The target is the 16S rRNA (guanine(966)-N(2))-methyltransferase RsmD from Bacillota.

Target sequence: MRVIAGAAKGHRLTSVPGLKTRPTTDRVKESLFNILGQQVVDASFLDLFAGSGGIGIEALSRGAKEVVFIDHHKKCGEVIKANLAKTKLQGEVYVRDVFSALDILGRKQRRFDIIFLDPPYNQGVILPVLEKISINWLLAENGLIVVEHGRKEEIKPSVLNFNSVRTEQYSDTNLSFYRYKEESSED

Starting minibinder: MSKEEMREYVREIMLEAYEEAPKFKPSDREELRKLMRKLFNAARKGNEEEVMKIMKEIEKLMKQ

Computed backbone of the complex, before any changes:
């Protein structure tokens, strides 16, 4: 995997050896950032289940203000830090359970313009993660949540105050997008 | 109360309710989820009166 655009364009990122992880392909990453567009510039970005940090590092390269990376695997944390050093980018890396990290970020009153999550497929993790993001107020007012999930994995159209607004299909991978539910004239 | 103070207060209540939810009957869990959504929406609007009303409903449901 490589950095596609921005300040670190062309750098190759080290992958996490020996783990059963599904890295986001360059095609999916390129498509994602075409969809995100200018929203990345000056954004606070949260990369959950970050793996090698490919998504969060691409965001930094394209002008994100800050990226927080979360993965519970120690080896993933080491690879993310190595990739940040290699690309000369700065990020905040948490090596801990995602649910615990979300509560910590909530207690710090953190807000993110873009939240990306790529949990293990078909483990029932997506719903409780989205609930924790909502409860902890982690999504900024006009923010966007992006969920990478398996093609067969069922995605709820509504989770607390989030609505699914878009789904993109790639081979055996989907990207589903959530925003805050709009409060217009529903009476 | 400021919006940030209200959001933190609501966050604490919602975390407690979320952790207690598995102890409830299915119908009570559904009611709790509905109240949590309403509480979040009221807090986003800064409607302190509605936040306090909904919190009382959640507390009654939790038997606290």
């Amino acid at each position: 995997m490589r950095v596609i655009a921005g300040a670190a364009k062309g750098h190759r990122l080290t992958s996490v050896p020996g783990l059963k992880t599904r890295p986001t392909t360059d095609r999916v990453k390129e498509s994602l950032f075409n969809i995100l567009g200018q929203q990345v510039v000056d954004a606070s970005f949260l990369d959950l289940f970050a793996g090698s940090g490919g998504i969060g590092i691409e965001a930094l390269s394209r002008g994100a203000k800050e990226v927080v990376f979360i993965d519970h695997h120690k080896k993933c944390g080491e690879v993310i830090k190595a990739n940040l050093a290699k690309t000369k980018l700065q990020g905040e890396v948490y090596v801990r359970d995602v649910f615990s990290a979300l509560d910590i970020l909530g207690r710090k009153q953190r807000r993110f313009d873009i939240i990306f999550l790529d949990p293990p497929y078909n483990q029932g993790v997506i719903l409780p993660v989205l609930e924790k993001i909502s409860i902890n107020w982690l999504l900024a007012e006009n923010g966007l949540i992006v969920v990478e999930h398996g093609r067969k994995e069922e995605i709820k159209p509504s989770v607390l105050n989030f609505n699914s607004v878009r789904t993109e299909q790639y081979s055996d991978t989907n990207l589903s997008f959530y925003r805050y539910k709009e409060e217009s004239s529903e009476d | 109360m400021s919006k940030e103070e209200m959001r933190e207060y609501v966050r604490e209540i919602m975390l407690e309710a979320y952790e207690e939810a598995p102890k409830f009957k299915p119908s009570d869990r559904e009611e709790l989820r509905k109240l949590m959504r309403k509480l979040f929406n009221a807090a986003r609007k800064g409607n302190e009166e509605e936040v306090m009303k909904i919190m009382k409903e959640i507390e009654k449901l939790m038997k606290q």

All structures and binding outcomes here are computed predictions rather than measurements.

The first variant makes two mutations in the binder's helix 1, Arg7→Lys and Val10→Thr. Per the model, the pair probably boosts affinity. Lys7 keeps arginine's packing and backbone hydrogen bond with target Trp137. Val10 only rested against that tryptophan, whereas the similarly sized threonine hydrogen-bonds to it. That bond is a plausible source of the gain, though neither mutation is tested separately. This variant becomes the current lead.

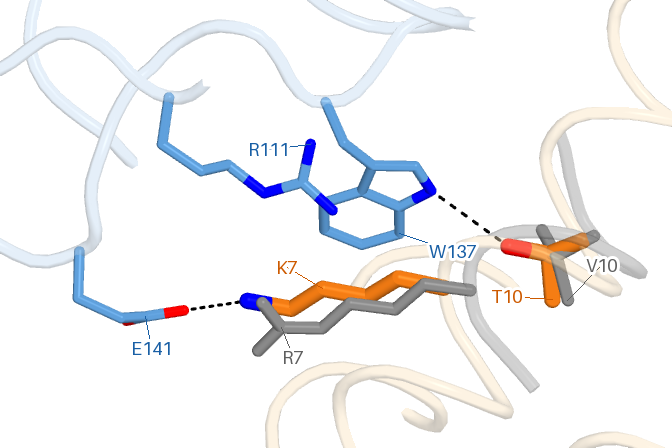
Arg7→Lys and Val10→Thr, with old side chains in gray, new ones in orange, and target Arg111, Trp137 and Glu141 in blue. In every panel, a dashed line is a polar contact in that particular model; the description keeps to bonds found in a majority of the models.

Taken alone, Phe40→Leu in helix 2 is predicted to give tighter binding than the current lead. Leucine keeps the ring's contacts with target Ser134, Trp137, Leu160 and Asn161 and gives up Ile135. No new contact explains the gain; perhaps the smaller aliphatic side chain fits more comfortably. Leu40 is carried forward.

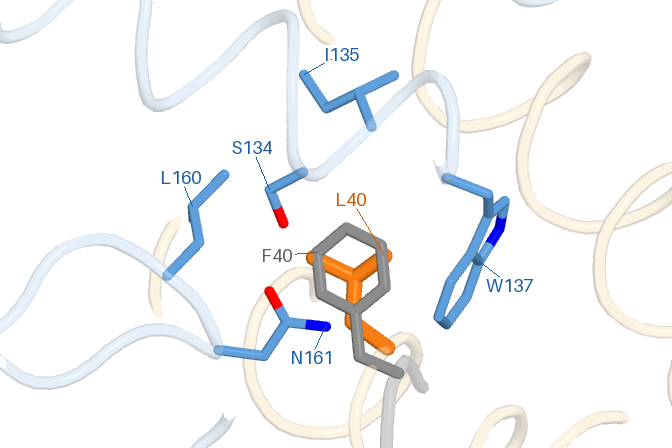
Phe40→Leu among target Ser134, Ile135, Trp137, Leu160 and Asn161.

Carrying Lys7→Asp and Leu40→Phe, the binder is expected to bind far worse than the current lead. Asp7 forms a salt bridge with target Arg111, but the binder's Glu4 loses its own bridge to that arginine, and the one Lys7 makes to target Glu141 in the lead goes too. Restoring Phe40 also undoes a favorable change, so both mutations may contribute. Neither is kept.

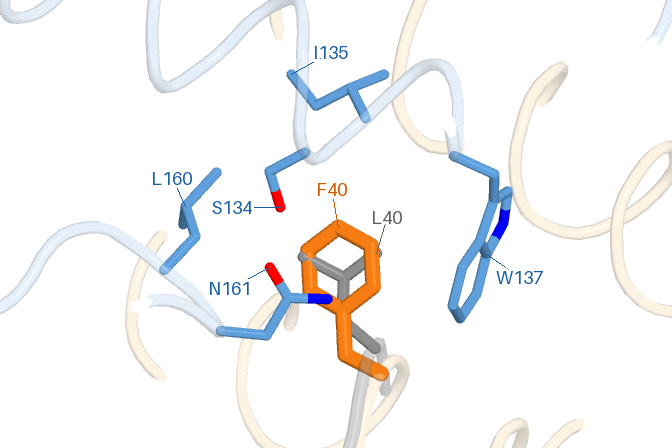
Leu40→Phe beside target Ile135, Trp137, Leu160 and Asn161.

Asn41→Gln with Arg44→Asn, both in helix 2, reads as affinity-reducing in the prediction. Asn41 only grazed target Asn161, and glutamine finds no lasting partner. Arg44 had more to lose: it lay against target Trp137 and Tyr180, paired with Glu141 and Glu182, and hydrogen-bonded to the Lys181 backbone. The short, neutral asparagine retains only Trp137, making it the likelier cause. The lead stands.

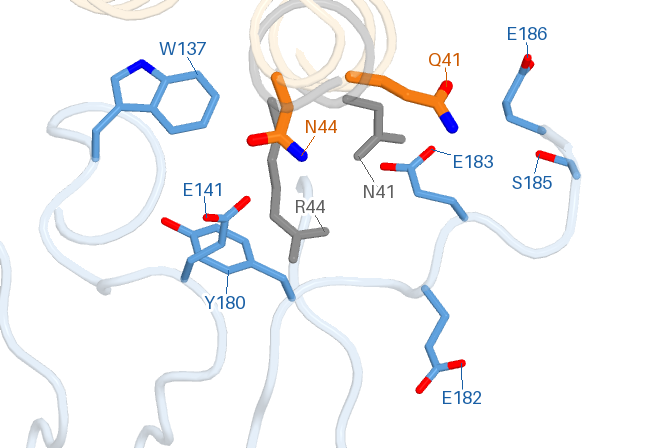
Arg44→Asn and Asn41→Gln, with target residues including Trp137, Glu141, Tyr180 and Glu182.

According to the model, Lys7→Trp probably lowers affinity sharply. The indole lies against target Arg111 and Trp137, but the backbone hydrogen bond to Trp137 and the salt bridge to Glu141 disappear. The binder's Glu4 also parts from target Arg111. I suspect the large ring disturbs how this end of helix 1 sits. The variant is dropped.

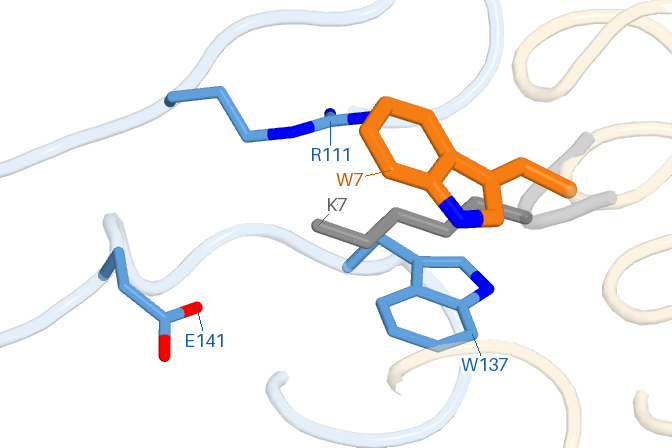
Lys7→Trp near target Arg111, Trp137 and Glu141.

Taken together, Lys7→Val and Leu40→Thr may well leave the binder far weaker than the current lead, as modelled. Val7 holds on to target Trp137 but cannot pair with Glu141, and the bridge from binder Glu4 to target Arg111 is again missing. Thr40 hydrogen-bonds to target Asn161 while losing Ser134 and Leu160, possibly a poor exchange for leucine's hydrophobic packing. The two effects cannot be separated, and both mutations are discarded.

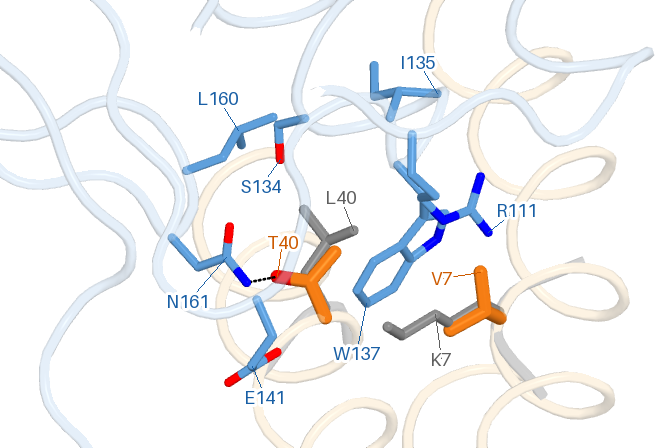
Leu40→Thr and Lys7→Val, with target Arg111, Trp137, Glu141, Leu160 and Asn161.

With Glu8→Arg and Leu15→His in helix 1, the binder is predicted to bind worse than the current lead. Position 8 stays at the fringe, near target Gln109. His15 keeps leucine's contact with target Ile135, reaches Asp103 and hydrogen-bonds to Asn136. Elsewhere, binder Arg11 gains hydrogen bonds but approaches the like-charged target Arg107, while binder Tyr18 loses its hydrogen bond to target Glu131. Those costs may outweigh the additions, and the lead is unchanged.

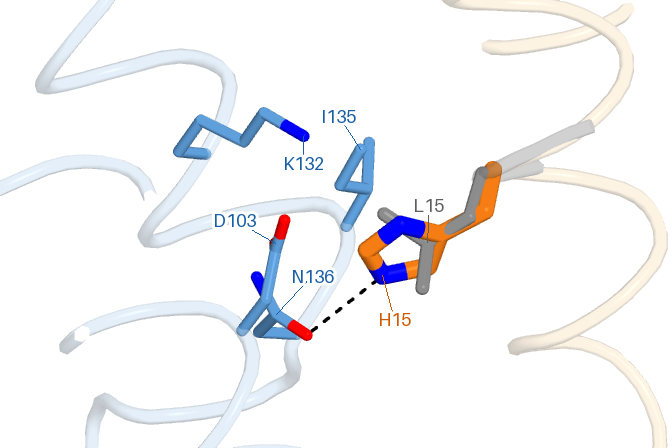
Leu15→His among target Asp103, Lys132, Ile135 and Asn136.

The computed verdict on Arg44→Val is reduced affinity. Valine still touches target Trp137, but loses Tyr180, both salt bridges and the bond to the Lys181 backbone. Binder Lys7 also lets go of target Glu141. This single mutation shows that Arg44 matters in its own right, presumably for its reach and charge, and the arginine stays.

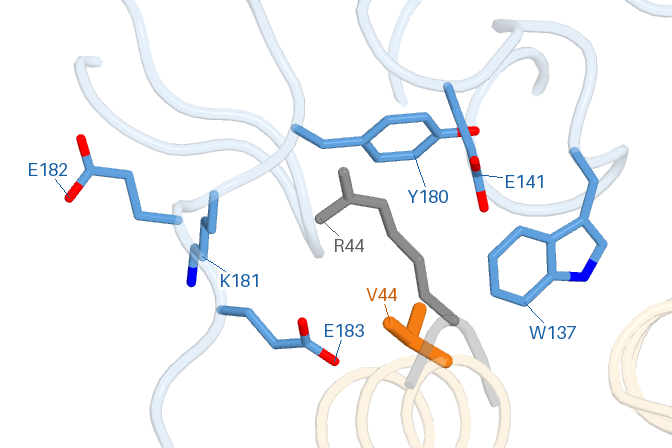
Arg44→Val with target Trp137, Glu141, Tyr180, Lys181 and Glu182.

Per the model, Met14→Trp in helix 1 with Arg37→Tyr in helix 2 probably costs a great deal of affinity. Trp14 meets target Ile135 as methionine did, and Tyr37 adds target Asn161 and Lys181 to the existing Leu160 contact. Binder Tyr18 and Met36 lose packing against target Glu131 and Ile135, respectively. Crowding by the new rings is conceivable, but the contacts hardly explain so large a drop. The pair is set aside.

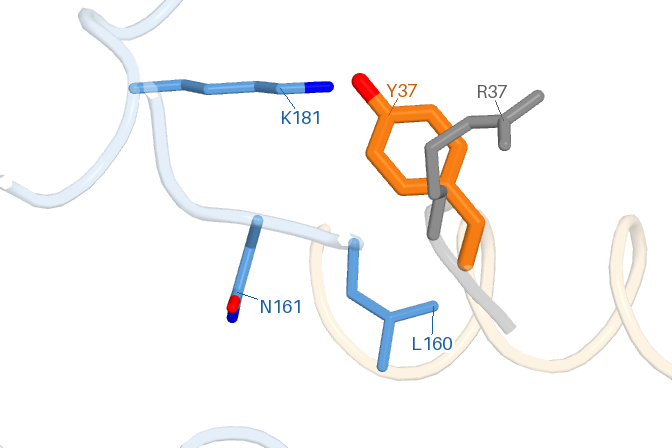
Arg37→Tyr beside target Leu160, Asn161 and Lys181.

The variant with Arg11→Ile and Tyr18→Met, both in helix 1, may well bind less tightly than the current lead, the model suggests. Arg11 spanned target Gly106, Arg107 and Asn136, whereas isoleucine touches only Trp137. Met18 stays against target Glu131 and Ile135, but loses Lys132 and has no hydroxyl to offer Glu131. Either loss could matter, and neither mutation goes forward.

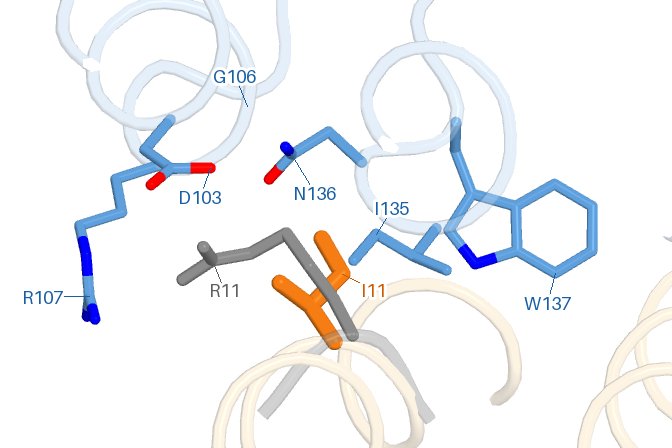
Arg11→Ile with target Gly106, Arg107, Asn136 and Trp137.

Carrying Leu15→Asn in helix 1 and Arg33→Tyr in helix 2, the binder is predicted to bind better than the current lead. Asn15 preserves the contact with target Ile135 and hydrogen-bonds to Lys132 and Asn136, so a small amide seems to suit this partly polar patch. Tyr33 trades a salt bridge with target Glu131 for packing against Leu160. Among other gains, binder Glu19 pairs with target Lys132 and binder Met14 reaches target Trp137. The credit belongs to the pair, and both join the lead.

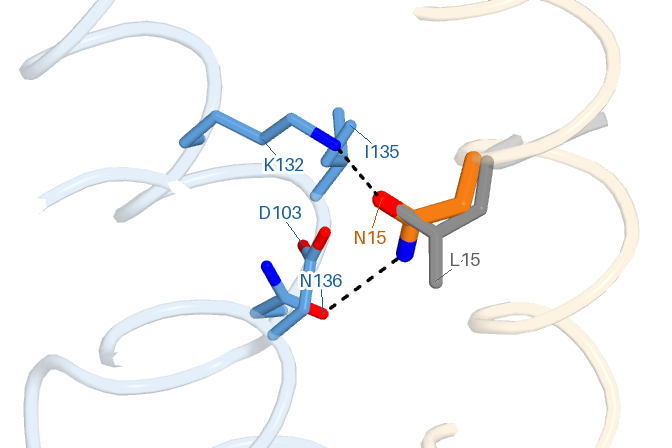
Leu15→Asn among target Asp103, Lys132, Ile135 and Asn136.

Arg44→Asn, now on its own, registers as affinity-reducing in the model. As before, asparagine keeps target Trp137 but loses Tyr180 and Glu141. The effect extends to helix 1, where Lys7 loses target Glu141 and Met14 loses target Trp137. Arginine may therefore help seat the neighboring helix as well as making its own contacts, and it remains in the lead.

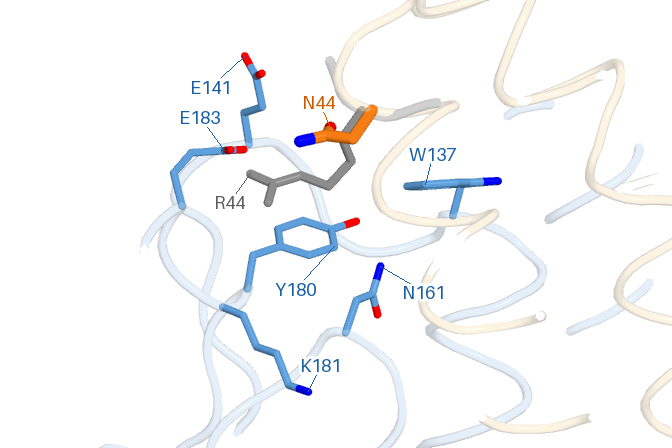
Arg44→Asn near target Trp137, Glu141 and Tyr180.

By the model's estimate, Lys45→Ser in helix 2 probably does not alter affinity. Lysine only brushes Glu183, Ser184 and Ser185 in the target's C-terminal tail, and serine brushes Glu183 alone. The charge apparently adds little at this edge, and the lead keeps Lys45.

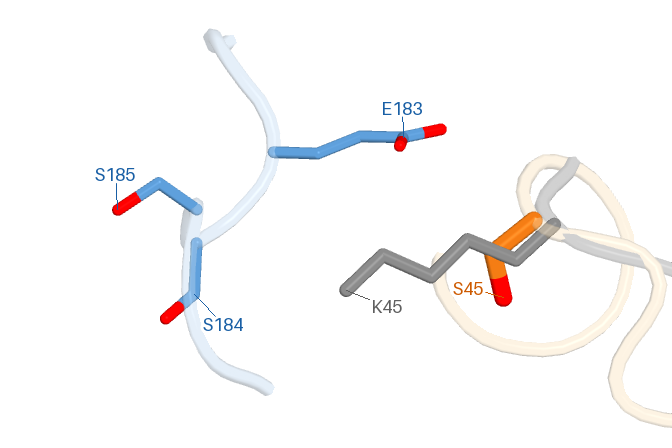
Lys45→Ser beside target Glu183, Ser184 and Ser185.

The variant combining Lys7→Tyr and Glu50→Asp may well match the current lead in predicted affinity. Position 50, in helix 3, has no persistent contact with the target in either form. Tyr7 retains the packing and backbone hydrogen bond with target Trp137, while shedding both the attraction to Glu141 and the repulsion from Arg111, which may roughly cancel. Neither change is adopted.

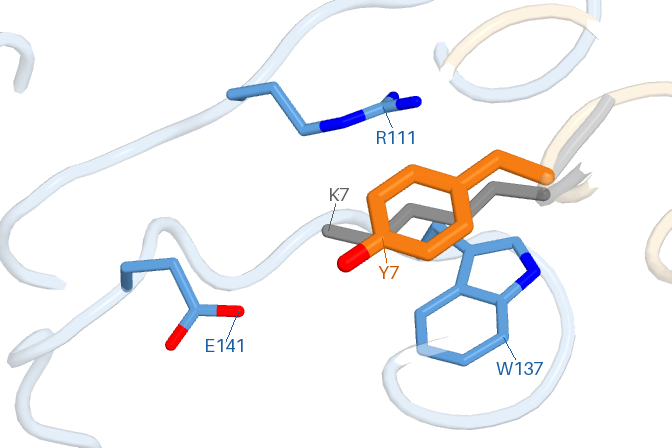
Lys7→Tyr near target Arg111, Trp137 and Glu141.

With Asn15→Gln and Asn41→Ala, the binder is expected to bind much like the current lead. Gln15 still hydrogen-bonds to target Lys132 but loses Asn136 and Ile135, and position 41 had little contact to give up. Binder Glu19 loses its salt bridge, while binder Tyr33 gains a hydrogen bond to target Glu131, perhaps partly compensating. Both asparagines stay.

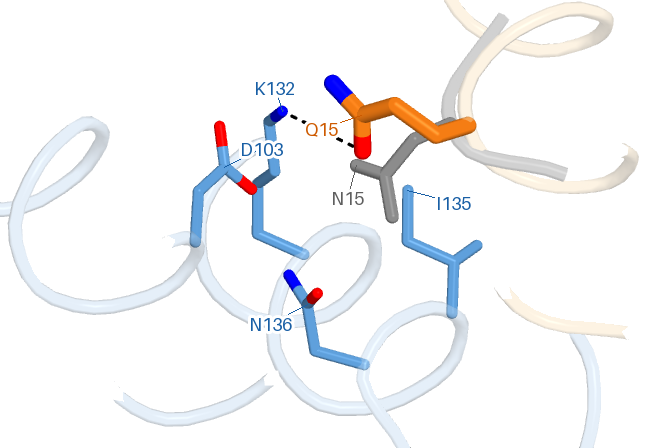
Asn15→Gln among target Asp103, Lys132, Ile135 and Asn136.

Lys7→Leu comes out as affinity-neutral in the prediction. Like tyrosine, leucine keeps the packing and backbone hydrogen bond with target Trp137, and binder Glu4 stays paired with target Arg111. In this background, then, a positive charge at position 7 looks dispensable. The lead retains lysine.

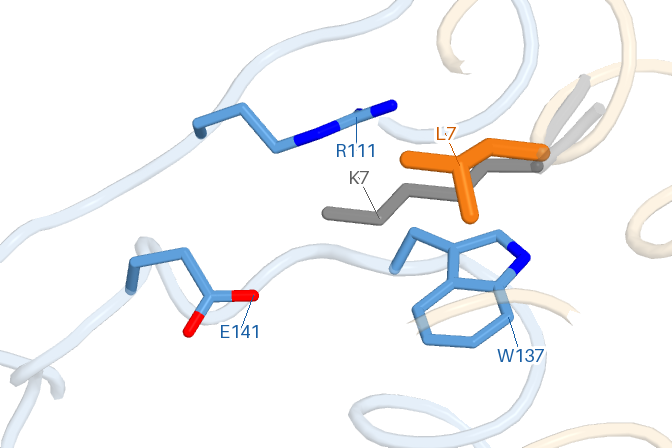
Lys7→Leu with target Arg111, Trp137 and Glu141.

Per the model, Met36→Glu with Ala43→Leu, both in helix 2, probably lowers affinity drastically. In the lead, Met36 sits just within reach of target Ile135 and Leu160, and Ala43 lies against target Trp137. The variant cannot be placed reliably on the target, so there are no new contacts to interpret. A charge beside hydrophobic residues or extra bulk against the tryptophan could be responsible, but both are guesses. It is not kept.

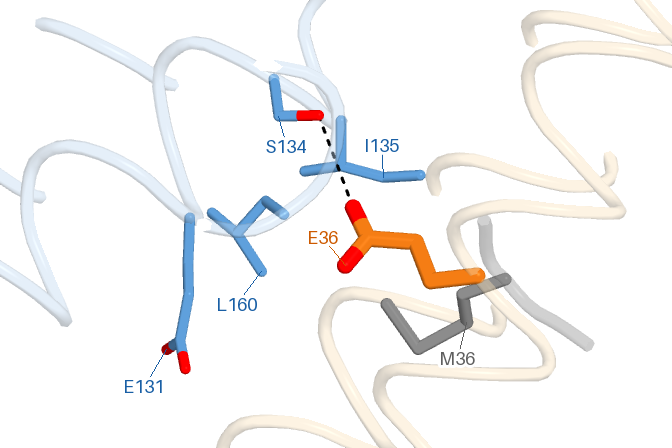
Met36→Glu with target Glu131, Ser134, Ile135 and Leu160.

The best design overall carries Arg7→Lys, Val10→Thr, Leu15→Asn, Arg33→Tyr and Phe40→Leu. It is predicted to bind far better than the starting design, with a confidently modelled interface.

Final sequence: MSKEEMKEYTREIMNEAYEEAPKFKPSDREELYKLMRKLLNAARKGNEEEVMKIMKEIEKLMKQ

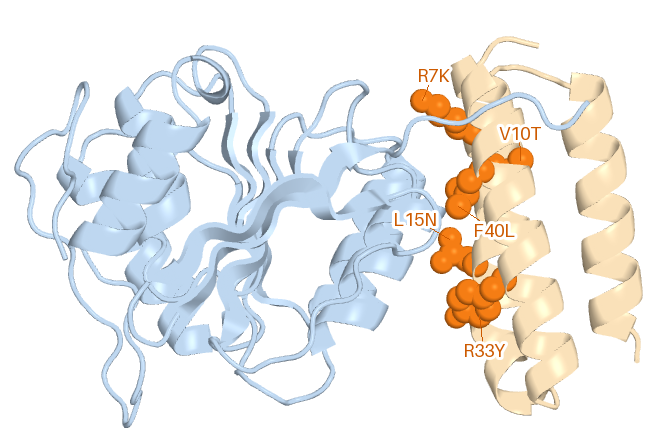
The whole final complex, with the target in pale blue, the binder in pale orange and side chains that differ from the start as orange spheres.

The predictions favor a binder that surrounds target Trp137 from two helices, using positions 7, 10, 14, 40, 43 and 44. The clearest preferences are for leucine over phenylalanine at 40, and for a long, positive arginine at 44 that reaches target Tyr180 and Glu141. Small hydrogen-bonding side chains at 10 and 15, and Tyr33 against target Leu160, are also favored, although each arrived as half of a pair. Binder Arg11 and Tyr18 cover the neighboring target helices, and replacing both lowers predicted affinity.

Binder position 7 accepts lysine, leucine or tyrosine in the final background. The unfavorable variants with aspartate, tryptophan or valine there, all made on an earlier lead, share the loss of the bridge from binder Glu4 to target Arg111, so that pairing looks worth preserving. Binder positions 41, 45 and 50 seem to matter little. The predictions argue against shortening Arg44 or placing tryptophan at 7 and, less certainly because the evidence comes from paired mutations, against threonine at 40, large aromatics at 14 and 37, and an acid at 36 with a bulkier residue at 43.